User: The surface this nanobody covers is mostly a stretch of strands on an N-acetyltransferase from Bacteroidales, with loops and part of a helix at its edges.

The target sequence is MAEKEYKDSASRDGYIITLYTDNSSKIERLFIQRDTRKELEKIWRENSNGEPIPPTCSNTQYLGKKILDTFCNGERKGVIGDYEITREPNNSISLIRTYGKGNGMQGLRECAAHFGFEIDPKWNNRQIAPNLIKFIHKLDKADKDAKE

The starting nanobody is QVQLVESGGGLVQAGGSLRLSCAVSGRTSSVPFVGWFRQAPGKEREFVATIDRSGSLILYADSVKGRFTISRDTAKNMVFLQMNSLKIEDTALYYCAVPREISLRALRDEDGYGYWGQGTQVTVSS

Structure prediction before any mutation:
């Protein structure tokens, strides 16, 4: 079976929204800097059965390594739920979330809130994604126009 | 149905600079991402850089970060790779490519790209 074809996509501030020809959508997020640490703390809280973050995990690199050691058998790349955590050769932590089934609406709402996009409360994922993509394209065009 | 044509390759001394161009054409005039990959003789093709439609999301391979700059002129459907401080190990055939599937995991992976140019040779001499 051939993979779905995308018909539109928008990306900004680490978010990527993809719209497919069958009108389904996908949303992903690449976390940056302080957002990475915050999200790693959330991953720890959700998977650690109430254990506090170890005091030795004082920075993002230590916490990311601890999560991989604890939940991913010490691999340099691990998957926990929707997240993929990678310990790069330079020891920095890359964190990606691909919002899966049941979390797509959450991802679109988080993205909309980040950009100040107002969602009609009656919309489902099929209605939110195309409009949010259009909104992000308008933000990108506005940035481009301001620089010219 | 996307066509990609690379240009700007050549011979350059170590420490020098070179600018590669990728012309993108086809039914979709503004593709969401364009990536650069390279393949040295006897090695696997490796990720170099990728850029989205607006330039708001840019990814580099660690080996080129700080030395290479990817940029895009969407109005002209052109993507560029400015390569500075070139090293002998940068010698390779450089390809531009467009993803088959839009996925953060796949943007650094050649398997995520479905449309490829023929490549342009960059040779760095001592």
């Amino acid at each position: 079976m051939a993979e779905k074809e995308y018909k539109d996509s928008a990306s900004r501030d680490g978010y990527i929204i993809t719209l497919y020809t069958d009108n389904s959508s996908k949303i992903e997020r690449l976390f940056i800097q302080r957002d990475t640490r915050k999200e790693l703390e959330k991953i720890w809280r959700e998977n650690s059965n109430g254990e506090p973050i170890p005091p030795t995990c004082s920075n993002t690199q230590y916490l990311g390594k601890k999560i991989l050691d604890t939940f991913c058998n010490g691999e340099r790349k691990g998957v926990i739920g929707d997240y993929e955590i990678t310990r790069e050769p330079n020891n920095s932590i890359s964190l990606i979330r691909t919002y899966g089934k049941g979390n797509g609406m959450q991802g679109l709402r988080e993205c909309a809130a980040h950009f100040g996009f107002e969602i009609d409360p009656k919309w489902n994922n099929r209605q939110i994604a195309p409009n949010l993509i259009k909104f992000i394209h308008k933000l990108d065009k506005a940035d481009k126009d301001a620089k010219e | 149905q996307v066509q990609l044509v690379e240009s700007g390759g050549g011979l350059v001394q170590a420490g020098g600079s070179l600018r590669l161009s990728c012309a993108v054409s086809g039914r979709t005039s503004s593709v969401p991402f364009v990536g650069w990959f390279r393949q040295a003789p006897g090695k696997e093709r490796e990720f170099v850089a990728t850029i989205d439609r607006s330039g708001s999301l840019i990814l580099y391979a660690d080996s080129v970060k700080g030395r290479f700059t990817i940029s895009r002129d969407t109005a002209k459907n052109m993507v560029f790779l400015q390569m500075n401080s070139l090293k002998i190990e940068d010698t390779a055939l450089y390809y531009c490519a467009v993803p088959r599937e839009i996925s953060l995991r796949a943007l650094r992976d050649e398997d995520g790209y479905g449309y490829w140019g023929q490549g342009t040779q960059v040779t760095v001499s001592s």

How should I read the comparisons?

Model: Every structure and outcome here is computed, with effects on binding inferred from modelled complexes rather than measured. Numbering runs sequentially along each chain, without an antibody scheme. Changes are always in the binder, and each candidate is built on and compared with the current lead, initially the starting nanobody.

User: In CDR3, Glu101 only grazes the target's Lys26. What does p.Glu101Tyr do?

Model: The modelled interface deteriorates. The tyrosine packs against the target's Glu3, but nearby Ile102 loses its packing on target Thr18 and its backbone hydrogen bond to Lys26. The ring may reach its new partner at the cost of unsettling the loop.

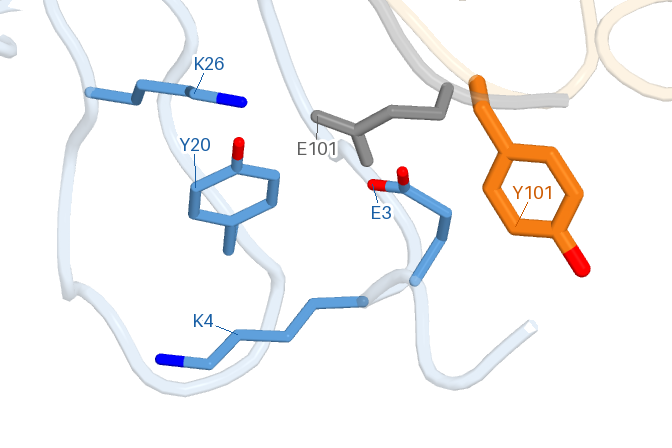
The p.Glu101Tyr site with target Glu3, Tyr20 and Lys26; old side chains are gray, new ones orange and target residues blue. Dashes in these pictures mark polar contacts in a single prediction; the text goes by what most predictions agree on, which may be fewer bonds.

User: What about p.Phe33His with p.Leu104Trp? Phe33 in CDR1 brushes target Ser11 and Ile16. Leu104 in CDR3 lies against target Ile16, Glu28, Leu30 and Ile96, with a backbone hydrogen bond to Glu28.

Model: Together they make the modelled interface deteriorate sharply. Trp104 keeps those contacts and adds target Gly14, while His33 makes a backbone hydrogen bond to target Tyr6. However, the binder's Pro32 and Arg53 lose their hold around target Tyr6 and Ser9. This candidate cannot show which change is responsible.

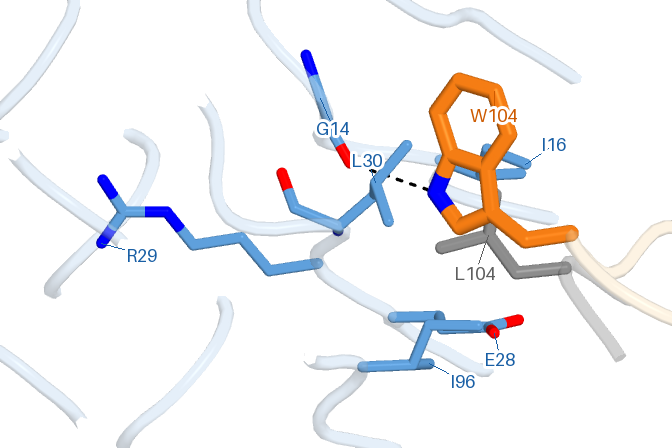
The p.Leu104Trp site with target Gly14, Ile16, Glu28, Leu30 and Ile96.

User: And p.Phe33His alone, replacing that light touch on target Ser11 and Ile16?

Model: Again there is a large deterioration, and the binder has no reliable predicted placement. Since phenylalanine hardly meets the target, it may instead support the binder's own loops, a job a smaller, polar ring could do poorly. The effect of Trp104 alone remains unknown.

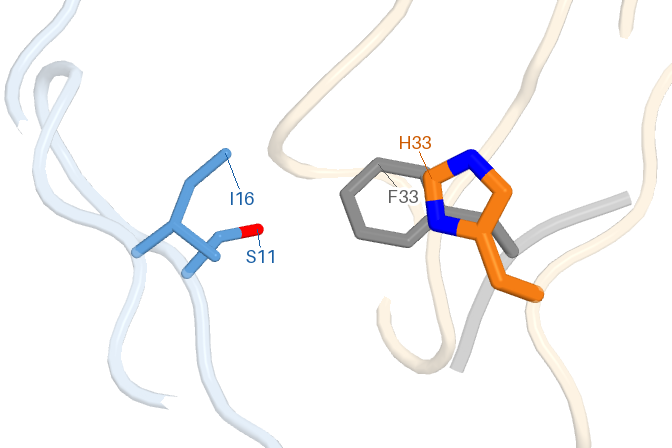
The p.Phe33His site with target Ser11 and Ile16.

User: Leu57 in CDR2 rests on target Ile16, and Arg105 in CDR3 forms a salt bridge with target Glu84. How does p.Leu57His with p.Arg105Tyr fare?

Model: The modelled interface deteriorates badly, leaving no trustworthy pose from which to read contacts. One change makes a hydrophobic contact more polar and the other removes a charge pair, so either could be costly.

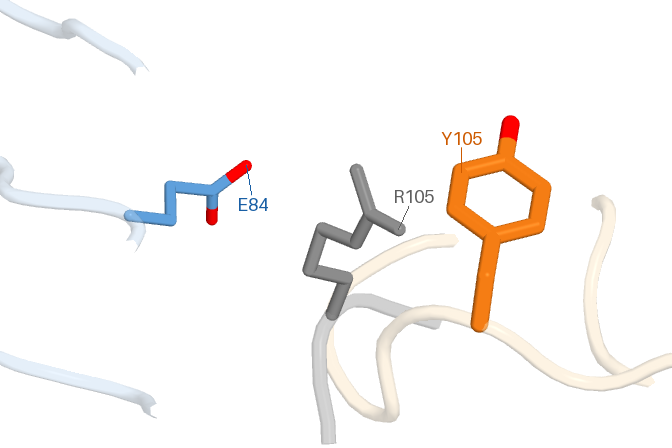
An overlay of p.Arg105Tyr beside target Glu84.

User: Ile102 packs on target Tyr6 and Thr18, with a backbone hydrogen bond to Lys26. Its neighbour Ser103 skims target Lys26 and Glu28. What happens with p.Ile102Tyr and p.Ser103Arg?

Model: This pair brings a severe deterioration, and the prediction cannot settle on a binding arrangement. Adjacent large side chains may crowd the place where CDR3 lies against the strands, though their effects cannot be separated.

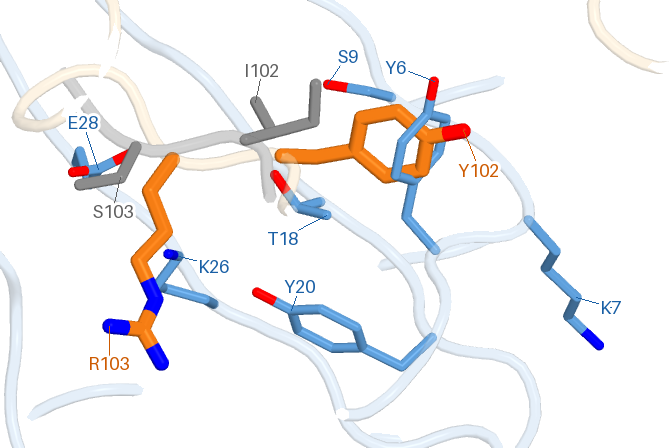
An overlay of p.Ile102Tyr and p.Ser103Arg with target Tyr6, Thr18, Lys26 and Glu28.

User: Suppose p.Ser103Thr comes with p.Leu104Phe. The serine is barely in contact, while the leucine covers target Ile16, Glu28, Leu30 and Ile96.

Model: The modelled interface improves, and this candidate becomes the current lead. Thr103 packs on target Glu28. Phe104 keeps the leucine's contacts, including the backbone hydrogen bond, and also reaches target Arg29. The binder's Arg108 gains a salt bridge with target Glu84, and the backbone bond from Ile102 moves from target Lys26 to Thr18.

An extra methyl group and a flat hydrophobic ring plausibly fill this surface more completely, but the credit belongs to the pair.

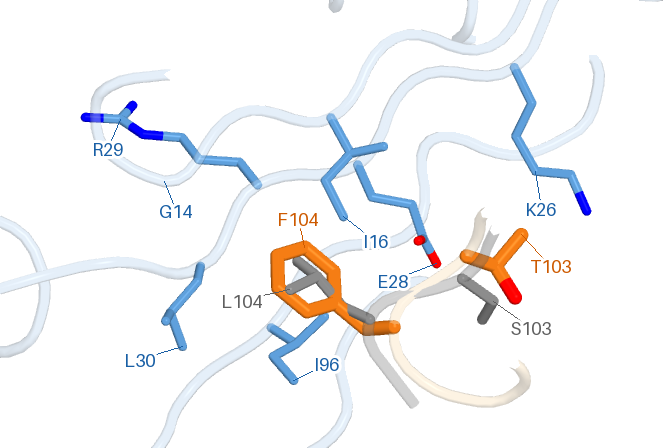
The p.Ser103Thr and p.Leu104Phe sites with target Ile16, Glu28, Arg29, Leu30 and Ile96.

User: In CDR2, Ser54 sits against Asp140 on a target helix. What follows from p.Ser54Thr?

Model: With threonine the modelled interface improves, so it joins Thr103 and Phe104 in the current lead. It packs on the same Asp140, and the contacts do not explain the gain. Perhaps its branched side chain steadies the loop while retaining a hydroxyl suited to this polar spot.

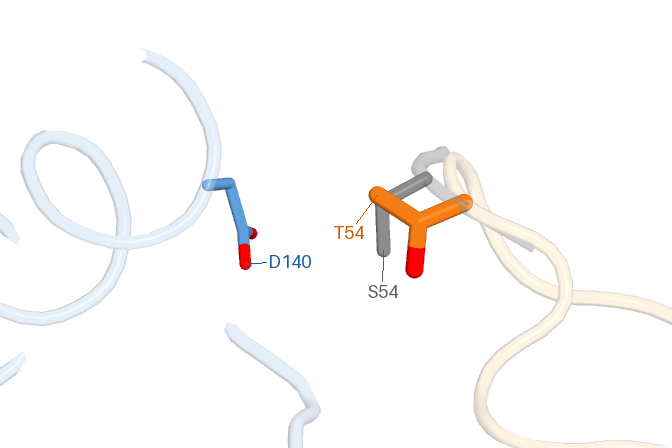
The p.Ser54Thr site with target Asp140.

User: Consider p.Phe33Ile with p.Ile102Phe. Phe33 still only brushes target Ser11 and Ile16, while Ile102 now packs on target Tyr6, Ser9 and Thr18 and has its backbone bond to Thr18.

Model: The modelled interface deteriorates greatly, and no dependable pose emerges. Both changes preserve hydrophobic character, which suggests that shape matters at one or both positions.

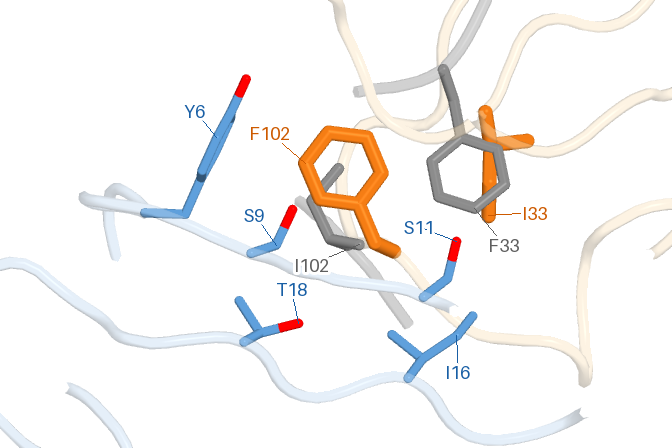
The p.Phe33Ile and p.Ile102Phe sites with target Tyr6, Ser9, Ser11, Ile16 and Thr18.

User: Arg108 in CDR3 pairs with target Glu84 but also lies near the like charge of target Lys77. How does p.Arg108Gly turn out?

Model: A steep deterioration follows. The binder adopts a different pose, with Gly108 only just reaching target Glu88 and Pro89. Losing the salt bridge and loosening the backbone probably outweigh any relief from repulsion.

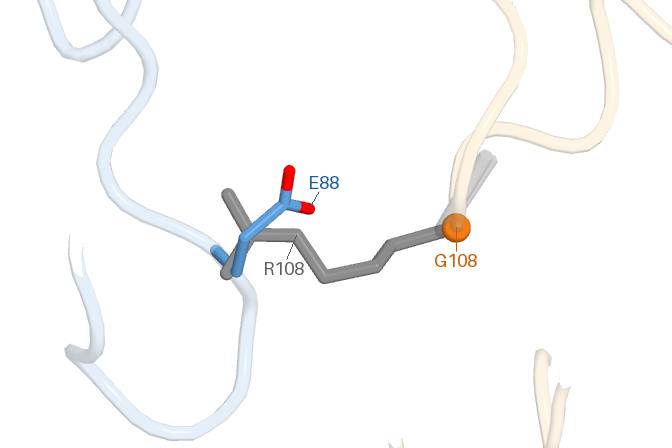
An overlay of p.Arg108Gly with target Glu88.

User: What about p.Phe33Leu with p.Arg53Thr? Alongside Phe33's faint contacts, this replaces a CDR2 arginine that hydrogen-bonds to the backbone of target Ser9.

Model: Here the modelled interface deteriorates heavily. Leu33 packs on target Ile16, but Thr53 finds no stable partner and the pose shifts. The binder's Arg27 picks up target Tyr6, while Leu57 leaves target Ile16 and framework Lys65 loses a salt bridge with target Glu88. The shift seems to cost more than it gains, and either change could cause it.

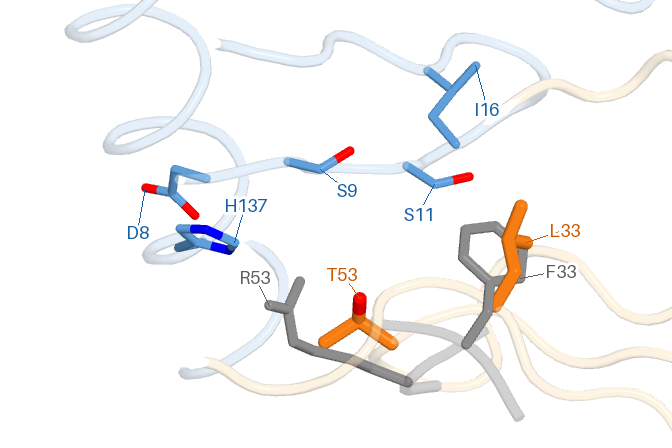
The p.Phe33Leu and p.Arg53Thr sites with target Ser9, Ser11 and Ile16.

User: And p.Arg53Lys by itself, at that same bond to target Ser9?

Model: The modelled interface holds about level, and the current lead keeps arginine. Lysine makes no lasting target contact, so the hydrogen bond appears dispensable, at least when a long, positive side chain remains.

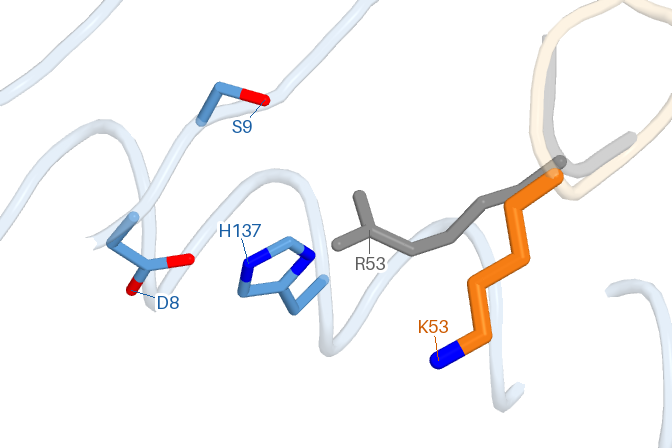
The p.Arg53Lys site with target Asp8, Ser9 and His137.

User: In the current lead, Glu101 packs against target Tyr20 and hydrogen-bonds to it. What does p.Glu101Gly do?

Model: It causes a major deterioration, with no convincing placement of the binder. Glycine removes the partner for Tyr20 and adds flexibility. Since tyrosine also did worse earlier, glutamate may help hold CDR3 in a useful shape.

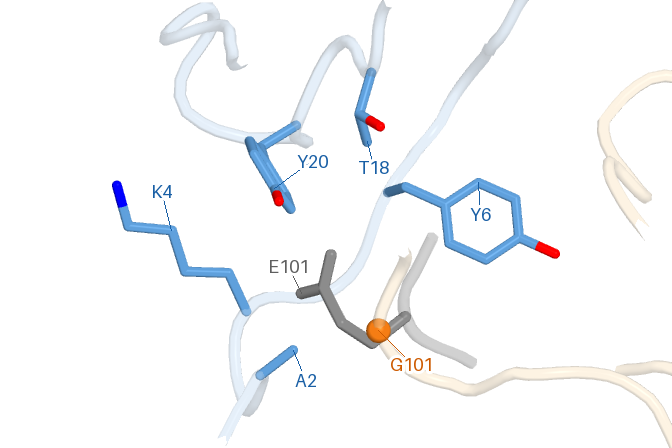
The p.Glu101Gly site with target Tyr6, Thr18 and Tyr20.

User: Thr103 is packed against target Lys26 and Glu28. How does p.Thr103Tyr compare?

Model: The modelled interface deteriorates markedly. Despite its size, tyrosine scarcely contacts either residue. The pose shifts, and the binder's Glu101 loses target Tyr20. The position probably has room only for a compact side chain, which would also fit the earlier pair containing Arg103.

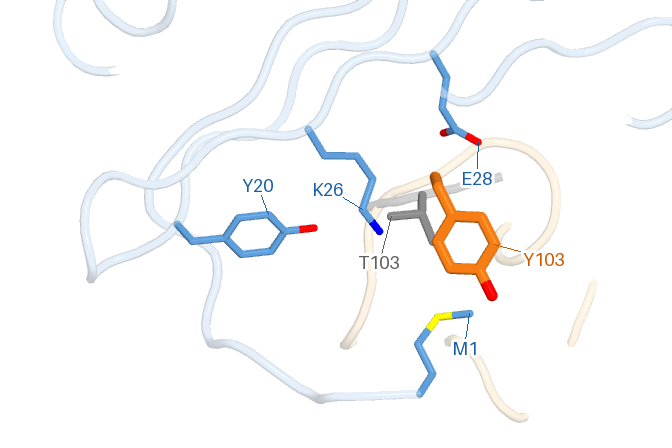
The p.Thr103Tyr site with target Tyr20, Lys26 and Glu28.

User: Arg100 in CDR3 began with a salt bridge to target Glu3, but now merely grazes target Tyr6. What about p.Arg100Val?

Model: The modelled interface is essentially unchanged, so the current lead stays. Valine grazes Tyr6 too, suggesting that this position contributes little directly in the present pose.

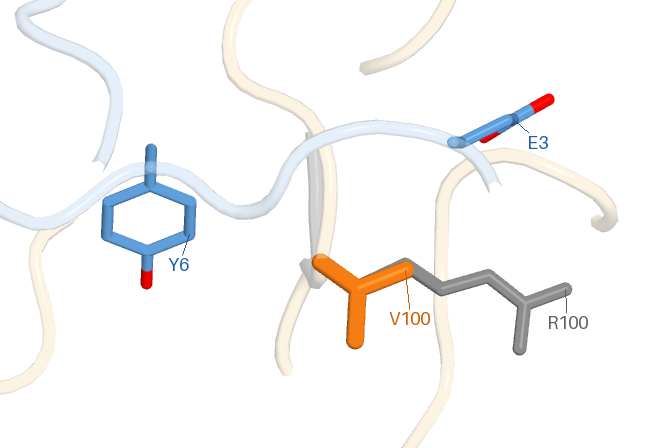
The p.Arg100Val site with target Glu3 and Tyr6.

User: Leu57 still rests on target Ile16. What does p.Leu57His do alone?

Model: The modelled interface deteriorates drastically, and the binder's position becomes uncertain. A polar ring is probably a poor partner for the hydrocarbon side chain of Ile16. This change could account for the earlier result with p.Arg105Tyr, whose own effect stays unresolved.

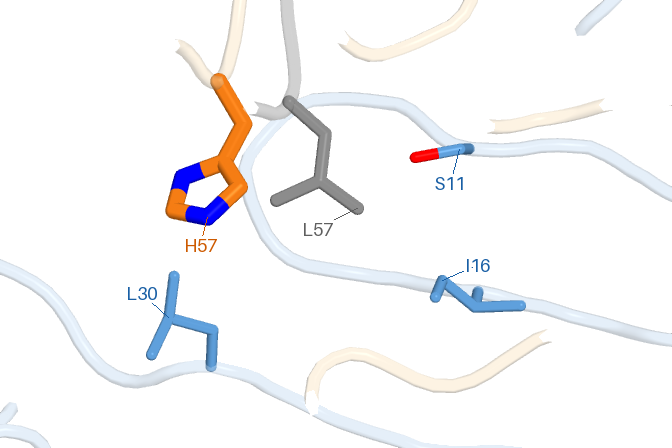
The p.Leu57His site with target Ser11, Ile16 and Leu30.

User: Which design comes out best overall?

Model: It is the one carrying p.Ser54Thr, p.Ser103Thr and p.Leu104Phe. Its modelled interface is confidently predicted and much improved over the start, although real binding remains unknown.

Its sequence is QVQLVESGGGLVQAGGSLRLSCAVSGRTSSVPFVGWFRQAPGKEREFVATIDRTGSLILYADSVKGRFTISRDTAKNMVFLQMNSLKIEDTALYYCAVPREITFRALRDEDGYGYWGQGTQVTVSS

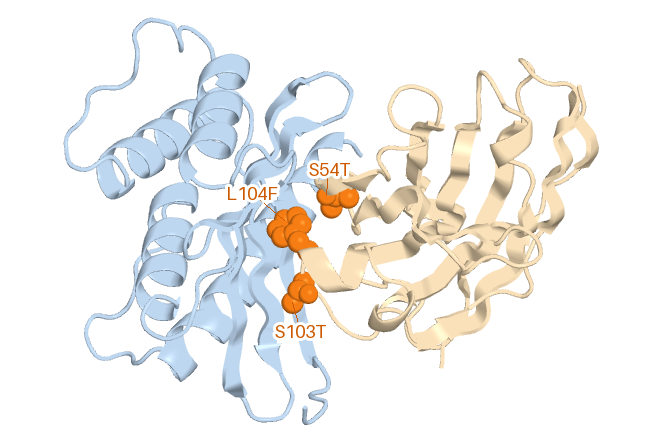
The whole final complex, with the target pale blue, the binder pale orange and side chains that differ from the start as orange spheres.

User: So what does this target want from a binder?

Model: The predictions favor hydrophobic cover for the target's Ile16, Leu30 and Ile96, supplied by binder Phe104, with Leu57 also on Ile16. They favor compact side chains nearby: Ile102 against target Tyr6, Ser9 and Thr18, and Thr103 against target Lys26 and Glu28. Backbone hydrogen bonds from binder positions 102 and 104 tie CDR3 to the strands.

Around this core, they favor polar partners: binder Glu101 for target Tyr20, Arg108 for target Glu84 and Thr54 for target Asp140. Binder Asp52 and Lys65 also meet target Ser11 and Glu88, though neither is varied. Binder position 53 tolerates lysine, and 100 tolerates valine.

The changes to avoid are histidine at binder position 33 or 57, glycine at 101 or 108, and tyrosine at 101 or 103. Replacing Phe33 with an aliphatic residue or putting a ring at 102 also looks risky, though that evidence comes only from paired changes.